# Nanobody variants against a Micrococcales DUF5655 domain-containing protein

Target sequence: MTDEQRAWTVDDHLRDADPAHVELWRQVVALVEACGPVEVHAHKTTVTFAGTRRGFAGARPTRHGVDGFLDLQREVGPDPRIVHVSPYTKRLFVHRFRITSAADLDDEFAGWVREAYAVGAGAHLS

Starting nanobody and first reference, numbered sequentially along the chain: QVQLVESGGGLAQAGGSLRLSCAASGRTSSDYNMAWFRQPPGKEREFVAAGNWLTGRTYYADSVKGRFTISRDNAKNTVYLQMNSLKPEDTAVYYCAAGIVLRSTREEYYSYWGQGTQVTVSS

Backbone model:
């Protein structure tokens, strides 16, 4: 009876999206997977990623590319890939991002994903 | 709601090959990581191989790397384990598993399990 919390699927977000943006989304997922074990949860609005302690990121393909978020312990400086930063708790800031090409998925972006993964493992609690 | 059924087990000679199948039925589009585990006689169940259908990545236990290949037919919703160069120590009950945790070798991260299929490798 685990299915009641999983009314939505990853395919609900992918099947009608631009194939190029789906491929870009898979590259974002690969960066997340590279950090370690991660739970994938599909919701009505997006797909989220959770570590051992909590969710830390989300991403979906859109008509613009890939929209998503990263929970970080700091505010990153100005960057065209970061469209909005909002406080979530005293120690966490939600960074909403938009990725429009594979070039946006550079070492700096991968570093932000690793920072978010650490939040998913509870780094912000120490 | 997801049901996994293994098939293809049986008796093989050392050095031989077997191909295991795991057919998934029910609501299967939410399962992102599929894996094979095995339980040798008198031992704890251990990881064999995993495939992530979202990214295409595969992972293998060191003891089977180079000999076993995991693959998936999305159209048939079926995962395979091609086992080559079989050894007597590969004798075990083999289980197919599915779950939402990517890059996982730990069985507690898998929510759905098949009933198991026996593989016996004679010397």
């Amino acid at each position: 009876m685990t299915d009641e919390q999983r009314a939505w699927t990853v395919d609900d977000h992918l099947r009608d999206a631009d194939p190029a943006h789906v491929e870009l989304w898979r590259q974002v997922v690969a960066l997340v997977e590279a950090c370690g074990p991660v739970e994938v949860h599909a919701h009505k609005t997006t797909v989220t990623f959770a570590g051992t302690r909590r969710g830390f990121a989300g991403a979906r393909p859109t008509r613009h590319g890939v929209d998503g978020f990263l929970d970080l312990q700091r505010e990153v400086g100005p960057d065209p890939r970061i469209v909005h930063v909002s406080p979530y708790t005293k120690r966490l800031f939600v960074h909403r991002f938009r990725i429009t090409s594979a070039a946006d998925l550079d070492d700096e972006f991968a570093g932000w994903v690793r920072e978010a993964y650490a939040v998913g493992a509870g780094a912000h609690l120490s | 709601q997801v049901q996994l059924v293994e098939s293809g087990g049986g008796l093989a000679q050392a050095g031989g090959s077997l191909r295991l199948s795991c057919a998934a039925s029910g609501r299967t589009s939410s399962d992102y990581n599929m894996a094979w585990f095995r339980q040798p006689p008198g031992k704890e169940r251990e990881f064999v191989a995993a495939g992530n259908w979202l990214t295409g990545r595969t992972y293998y236990a060191d003891s089977v790397k180079g000999r076993f290949t995991i693959s998936r037919d999305n159209a048939k919703n079926t995962v395979y384990l091609q086992m080559n160069s079989l050894k007597p120590e590969d004798t075990a009950v083999y289980y197919c598993a599915a779950g939402i945790v990517l890059r996982s070798t730990r069985e507690e991260y898998y929510s759905y399990w098949g009933q198991g299929t026996q593989v016996t490798v004679s010397s």

All structures and outcomes here are computed predictions of the binding interface, not measurements.

## 1. I100F

The binder's I100, in CDR3, forms a backbone-to-backbone hydrogen bond with target V40. Carrying I100F, the predicted complex appears less stable than the reference. No reliable pose emerges; a bulky, nonpolar ring may fit poorly beside this backbone pairing.

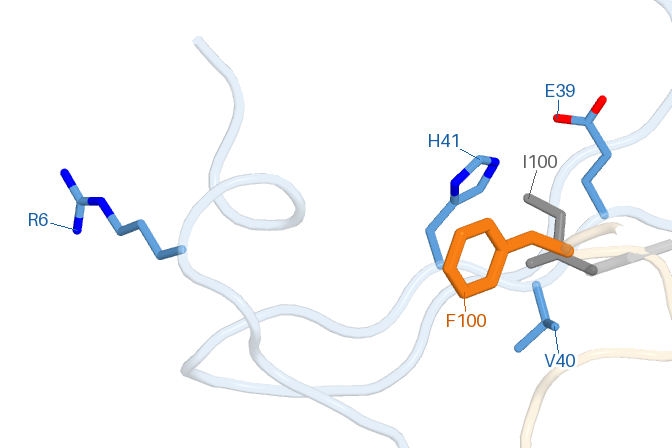
I100F near target R6, E39, V40 and H41, with the old side chain gray, the new one orange and target residues blue. In every panel, a dashed line is a polar contact in that particular model; the text counts only contacts that most of the models share.

## 2. T55G, R57S and R103K

In CDR2, T55 rests against target V29 and A30 and hydrogen-bonds to E33, while R57 grazes that helix. CDR3's R103 bonds to the backbone of target E33 and A34. Where these replacements are made, predicted affinity slips. The pose is uncertain, and the cost could lie in T55's lost side chain, either lost arginine or all three.

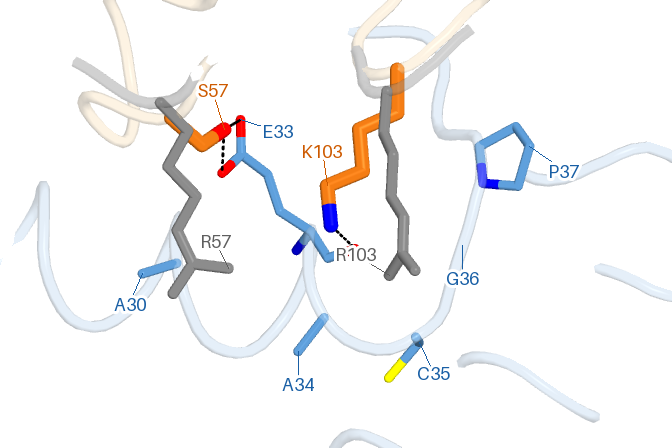
R103K and R57S near target A30, E33, A34 and G36.

## 3. L54E, L102K and Y112R

The binder's L54 lies against target W25, L102 against V38 and V40, and Y112 has no lasting contact. For predicted binding, this trio is detrimental. No dependable pose results. Placing charges on hydrophobic surface is a plausible cause, though no replacement is isolated.

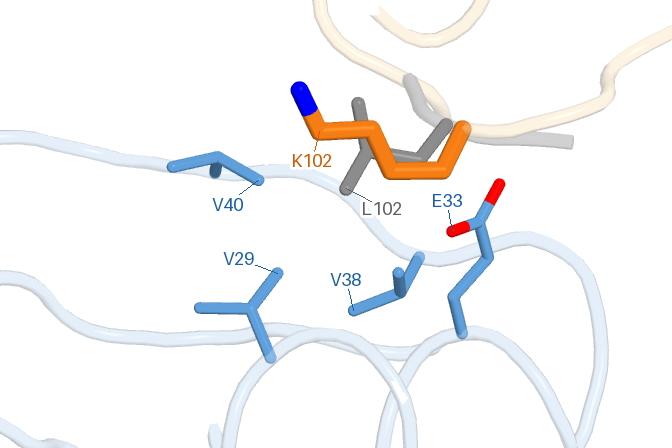
L102K, overlaid on the reference pose, near target V29, E33, V38 and V40.

## 4. Y59T

CDR2's Y59 hydrogen-bonds to target E33. Y59T renders the binder less potent in predicted binding, and its placement is unresolved. Threonine also has a hydroxyl but is probably too short to reach the glutamate.

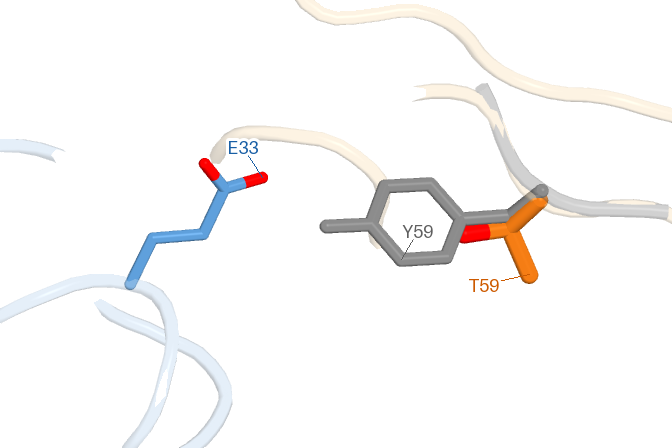
Y59T, overlaid on the reference pose, near target E33.

## 5. I100H

The binder's I100 pairs through its backbone with target V40. Under I100H, predicted binding is better, and this variant becomes the reference.

H100 keeps the pairing. In CDR1, S30 gains a hydrogen bond to target D11, and D31 meets T9 and bonds to the V10 backbone. Binder Y32 leaves target V10, and R103 loses its bonds to the E33 and A34 backbone. Histidine, smaller and more polar than phenylalanine, may let the loops settle differently.

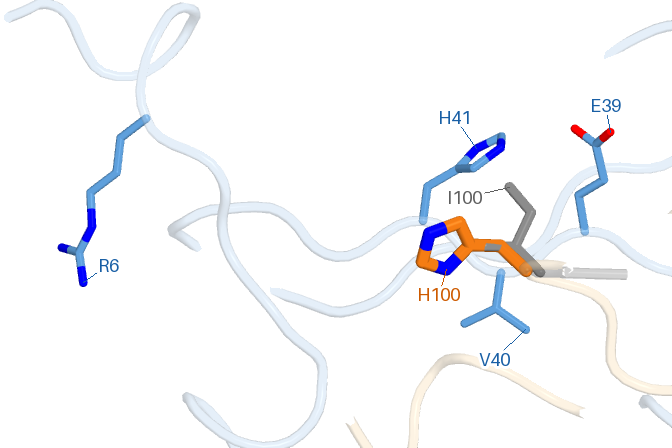
I100H near target R6, E39, V40 and H41.

## 6. T55S

The binder's T55 touches target V29, A30 and E33 and hydrogen-bonds to the last. Carrying T55S, the modelled complex appears less stable than the reference and has no convincing pose. Serine retains the hydroxyl, which suggests that threonine's methyl group matters against this helix.

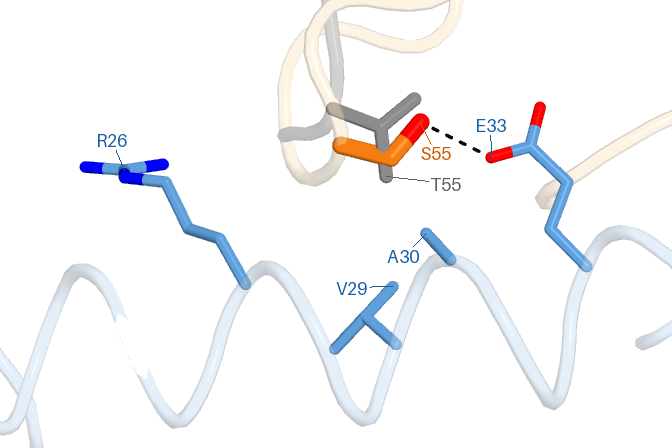
T55S near target R26, V29, A30 and E33.

## 7. V101Y

CDR3's V101 only brushes target V38 and E39. Where V101Y is made, predicted affinity falls sharply. The binder cannot be placed reliably; tyrosine may be too large to sit so close to the target strand.

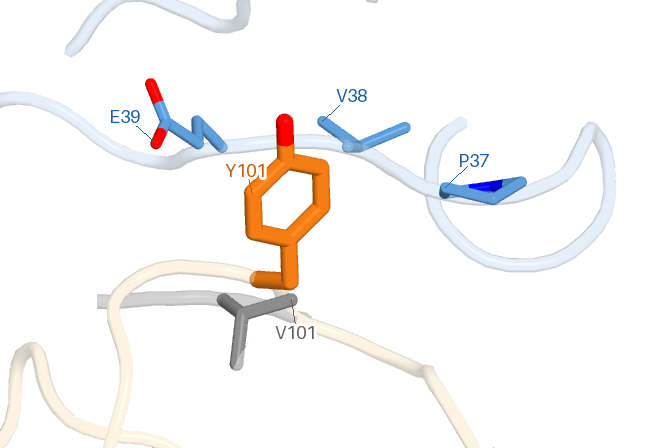
V101Y near target P37, V38 and E39.

## 8. T55A

The binder's T55 supplies both packing and a hydrogen bond on the target helix bearing E33. For predicted binding, T55A is strongly detrimental, leaving no trustworthy pose. Alanine lacks the hydroxyl as well as the branching methyl, which may explain why it fares worse than serine.

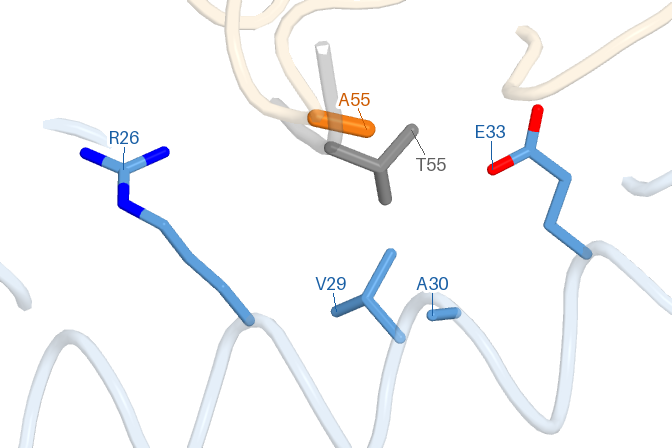
T55A near target R26, V29, A30 and E33.

## 9. Y32G, N52S and V101T

In the reference, Y32 has no persistent contact, N52 hydrogen-bonds to target E33, and V101 skims target V38 and E39. Together, the replacements render the binder more potent in predicted binding, and all three enter the reference.

T101 bonds to the backbone of target V38, S52 only grazes E33, and G32 stays out of contact. Elsewhere, R103 regains its bond to the target's E33 backbone, R27 meets T9, and L54 meets V40. Binder S30 loses target D11, and L102 loses V29 and F49. Threonine adds a hydroxyl at about valine's size, a plausible benefit that cannot be separated from the other changes.

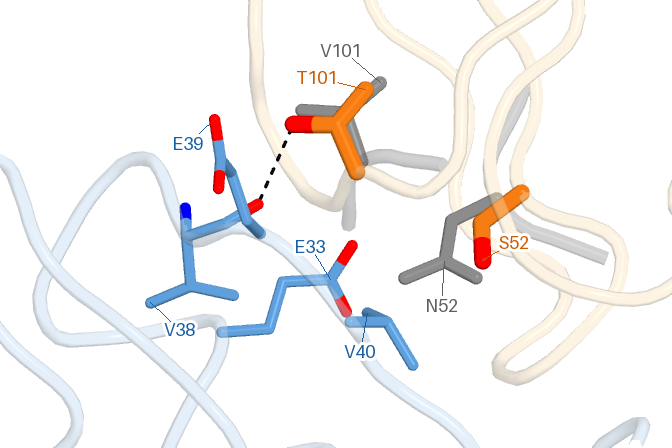
V101T and N52S near target E33, V38, E39 and V40.

## 10. R27N

CDR1's R27 bonds to the backbone of target A7 and lies against T9. Under R27N, predicted binding is worse. N27 makes no steady contact, probably because it lacks arginine's reach.

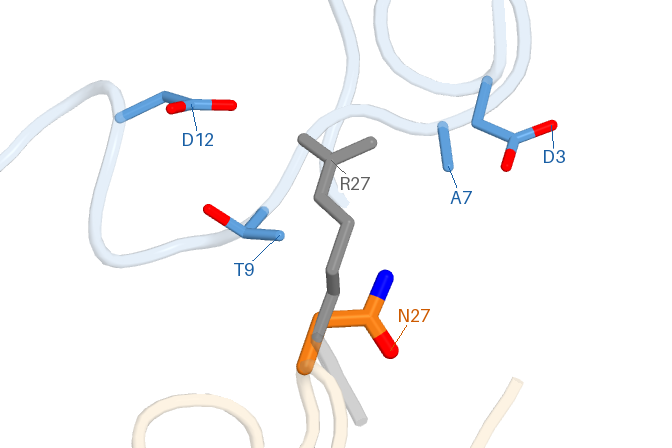
R27N near target D3, A7, T9 and D12.

## 11. T101I, L102I and Y109P

In CDR3, T101 and L102 both hydrogen-bond to the backbone of target V38. L102 also packs against target E33, V38 and V40, and Y109 against E39. Carrying these replacements, the predicted complex appears far less stable than the reference, with an uncertain pose. The lost hydroxyl, altered branching and rigid proline could each disturb the loop.

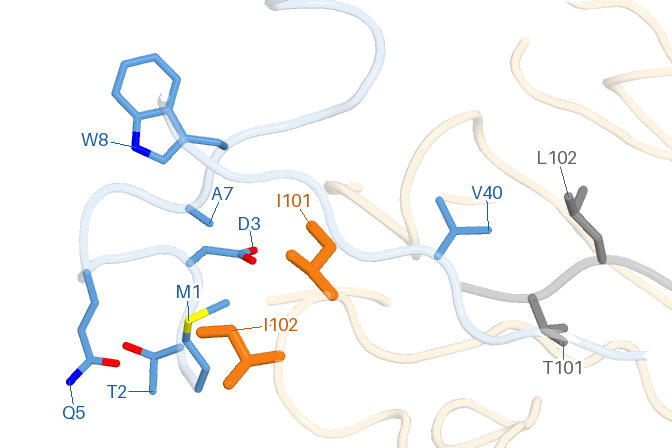
L102I and T101I, overlaid on the reference pose, with target residues including D3, A7, W8 and V40.

## 12. L54Q

CDR2's L54 nestles against target V10, W25 and V40, and its backbone bonds to R26. Where L54Q is made, predicted affinity drops steeply and no firm pose is found. A polar amide probably suits this hydrophobic patch poorly, consistent with the earlier variant containing L54E.

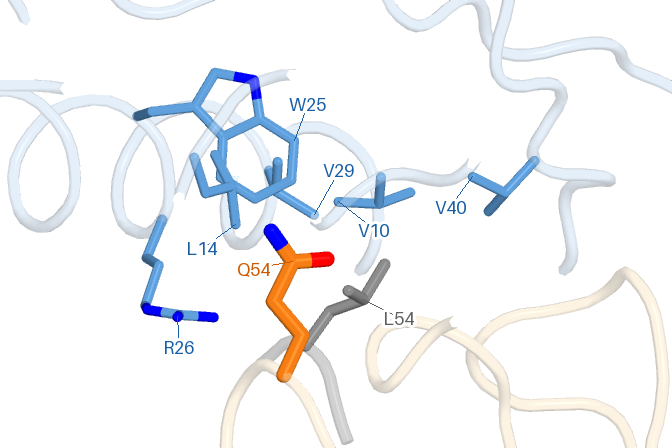
L54Q, overlaid on the reference pose, near target V10, W25, R26 and V40.

## 13. T55N

The binder's T55 still sits against target V29 and A30 and bonds to E33. For predicted binding, T55N is highly detrimental, and the pose is unreliable. Asparagine can donate hydrogen bonds, so the site seems to need threonine's compact, branched shape too.

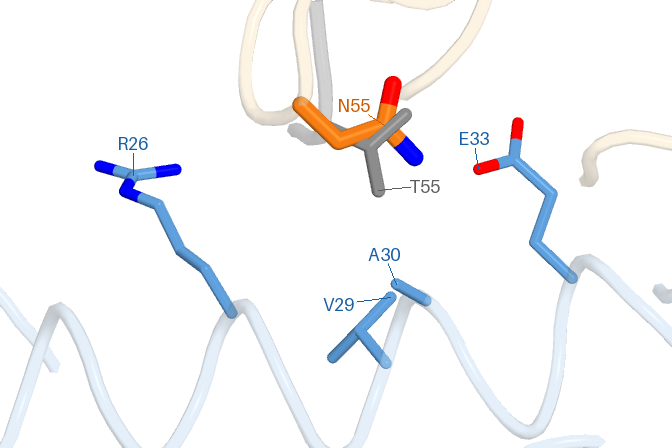
T55N, overlaid on the reference pose, near target R26, V29, A30 and E33.

## 14. S104D

CDR3's S104 makes only glancing contact with target P37. S104D renders the binder much less potent in predicted binding, with no settled pose. So light a contact does not explain the loss, though a negative charge may be unwelcome near a surface bearing target E33 and E39.

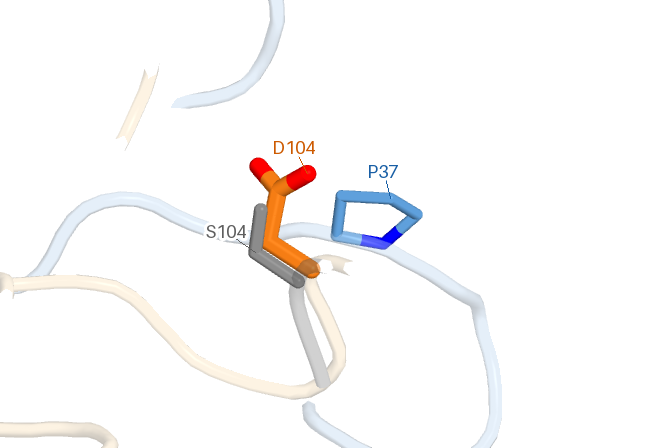
S104D near target P37.

## 15. N33M

The binder's N33, in CDR1, has no steady contact with the target. Under N33M, predicted binding is far better, and the replacement joins the reference.

M33 also stays out of contact, but H100 gains a hydrogen bond to target R6, and Y112 now packs against target D3. The effect is probably indirect, with methionine perhaps supporting CDR3 from within the binder.

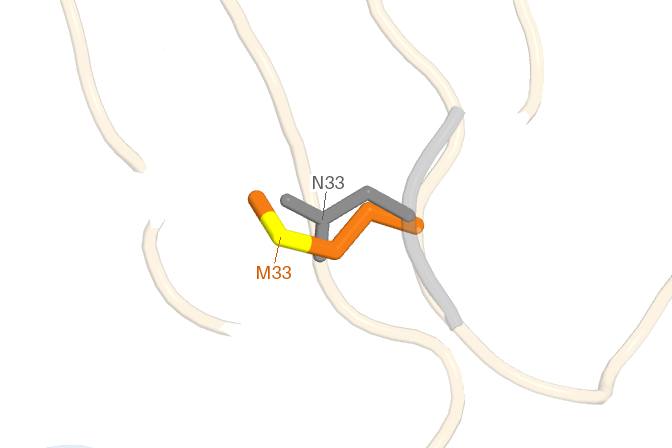
N33M, with no target residue close enough to be drawn.

## 16. R27Y, D31E and Y109L

The binder's R27 and D31 hold the target loop around A7 to V10 through packing and bonds to its backbone, while Y109 touches target P37. Carrying these replacements, the predicted complex appears less stable than the reference.

E31 keeps aspartate's contacts and adds a bond to the backbone of target D11, and L109 touches target E39. However, Y27 makes no lasting contact, H100 loses target R6, and Y112 loses D3. As with R27N, the missing arginine may contribute.

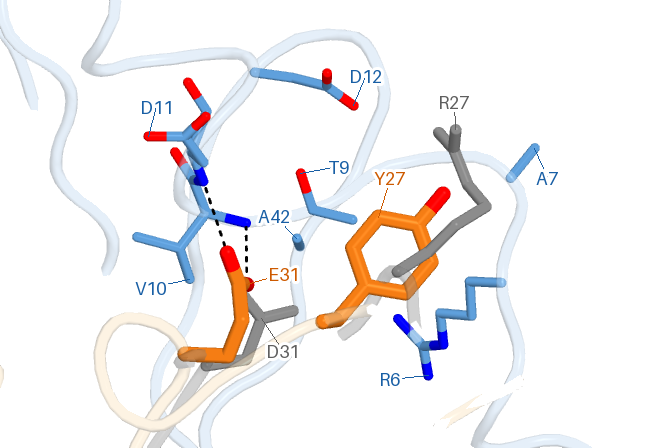
D31E and R27Y near target A7, T9, V10 and D11.

## 17. R57F, R103K and S104D

The binder's R57 packs against target E33, R103 bonds to the E33 and A34 backbone, and S104 skims P37. Where these replacements are made, predicted affinity plunges and the pose is undetermined. S104D was very costly alone, so this variant says little about either arginine.

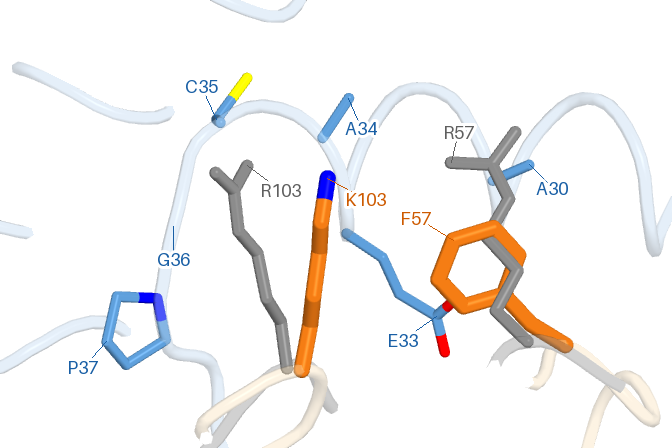
R103K and R57F near target A30, E33, A34 and G36.

## 18. Y59W, L102F and R103P

The binder's Y59 bonds to target E33, L102 sits among target V29, E33, V38, V40 and F49, and R103 bonds to the end of the helix. For predicted binding, the combination is severely detrimental and yields no credible pose. Lost hydrogen bonds, crowding by phenylalanine and a proline-constrained backbone are all possible causes.

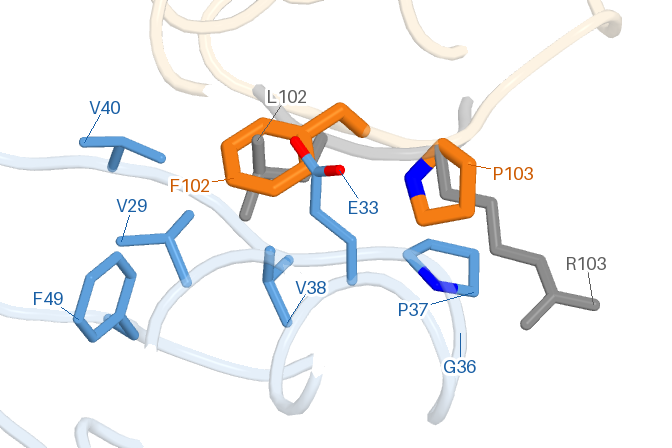
L102F and R103P near target V29, E33, V38, V40 and F49.

## The best design

Variant 15 is best overall, carrying Y32G, N33M, N52S, I100H and V101T. Its predicted binding is far better than that of the starting nanobody, although confidence in the interface is moderate.

Its sequence: QVQLVESGGGLAQAGGSLRLSCAASGRTSSDGMMAWFRQPPGKEREFVAAGSWLTGRTYYADSVKGRFTISRDNAKNTVYLQMNSLKPEDTAVYYCAAGHTLRSTREEYYSYWGQGTQVTVSS

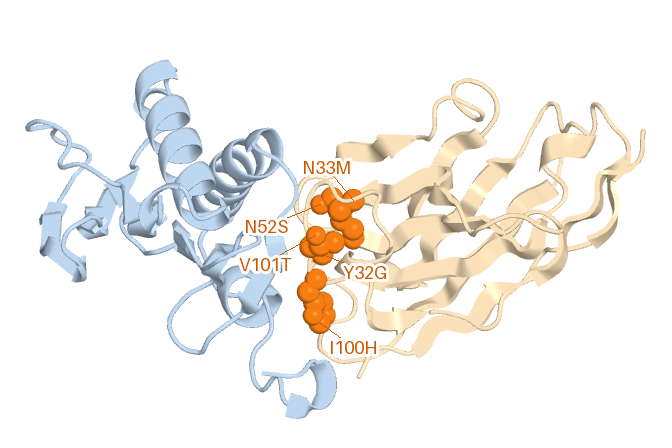
The final complex, with the target pale blue, the binder pale orange and the side chains that differ from the start as orange spheres.

## What this target wants from a binder

The predictions favor a CDR3 that hydrogen-bonds along the target strand at V38 and V40, with histidine at binder position 100, also reaching target R6, and a small residue such as threonine at 101. They favor leucines at binder positions 54 and 102 over the hydrophobic surface around target V10, V29, V38, V40 and F49.

Around target E33, the favored binder residues are T55, for both its shape and its hydroxyl, and Y59, for its reach. Binder R57 and R103 also meet this helix, though they, like L102, are only ever replaced in combination. Binder R27 and D31 hold the target around A7 to V10, and methionine at binder position 33 appears to help without touching the target.

The predictions disfavor phenylalanine at binder position 100, tyrosine at 101, polar side chains at 54, shorter ones at 27 or 59, aspartate at 104 and every tested alternative to T55.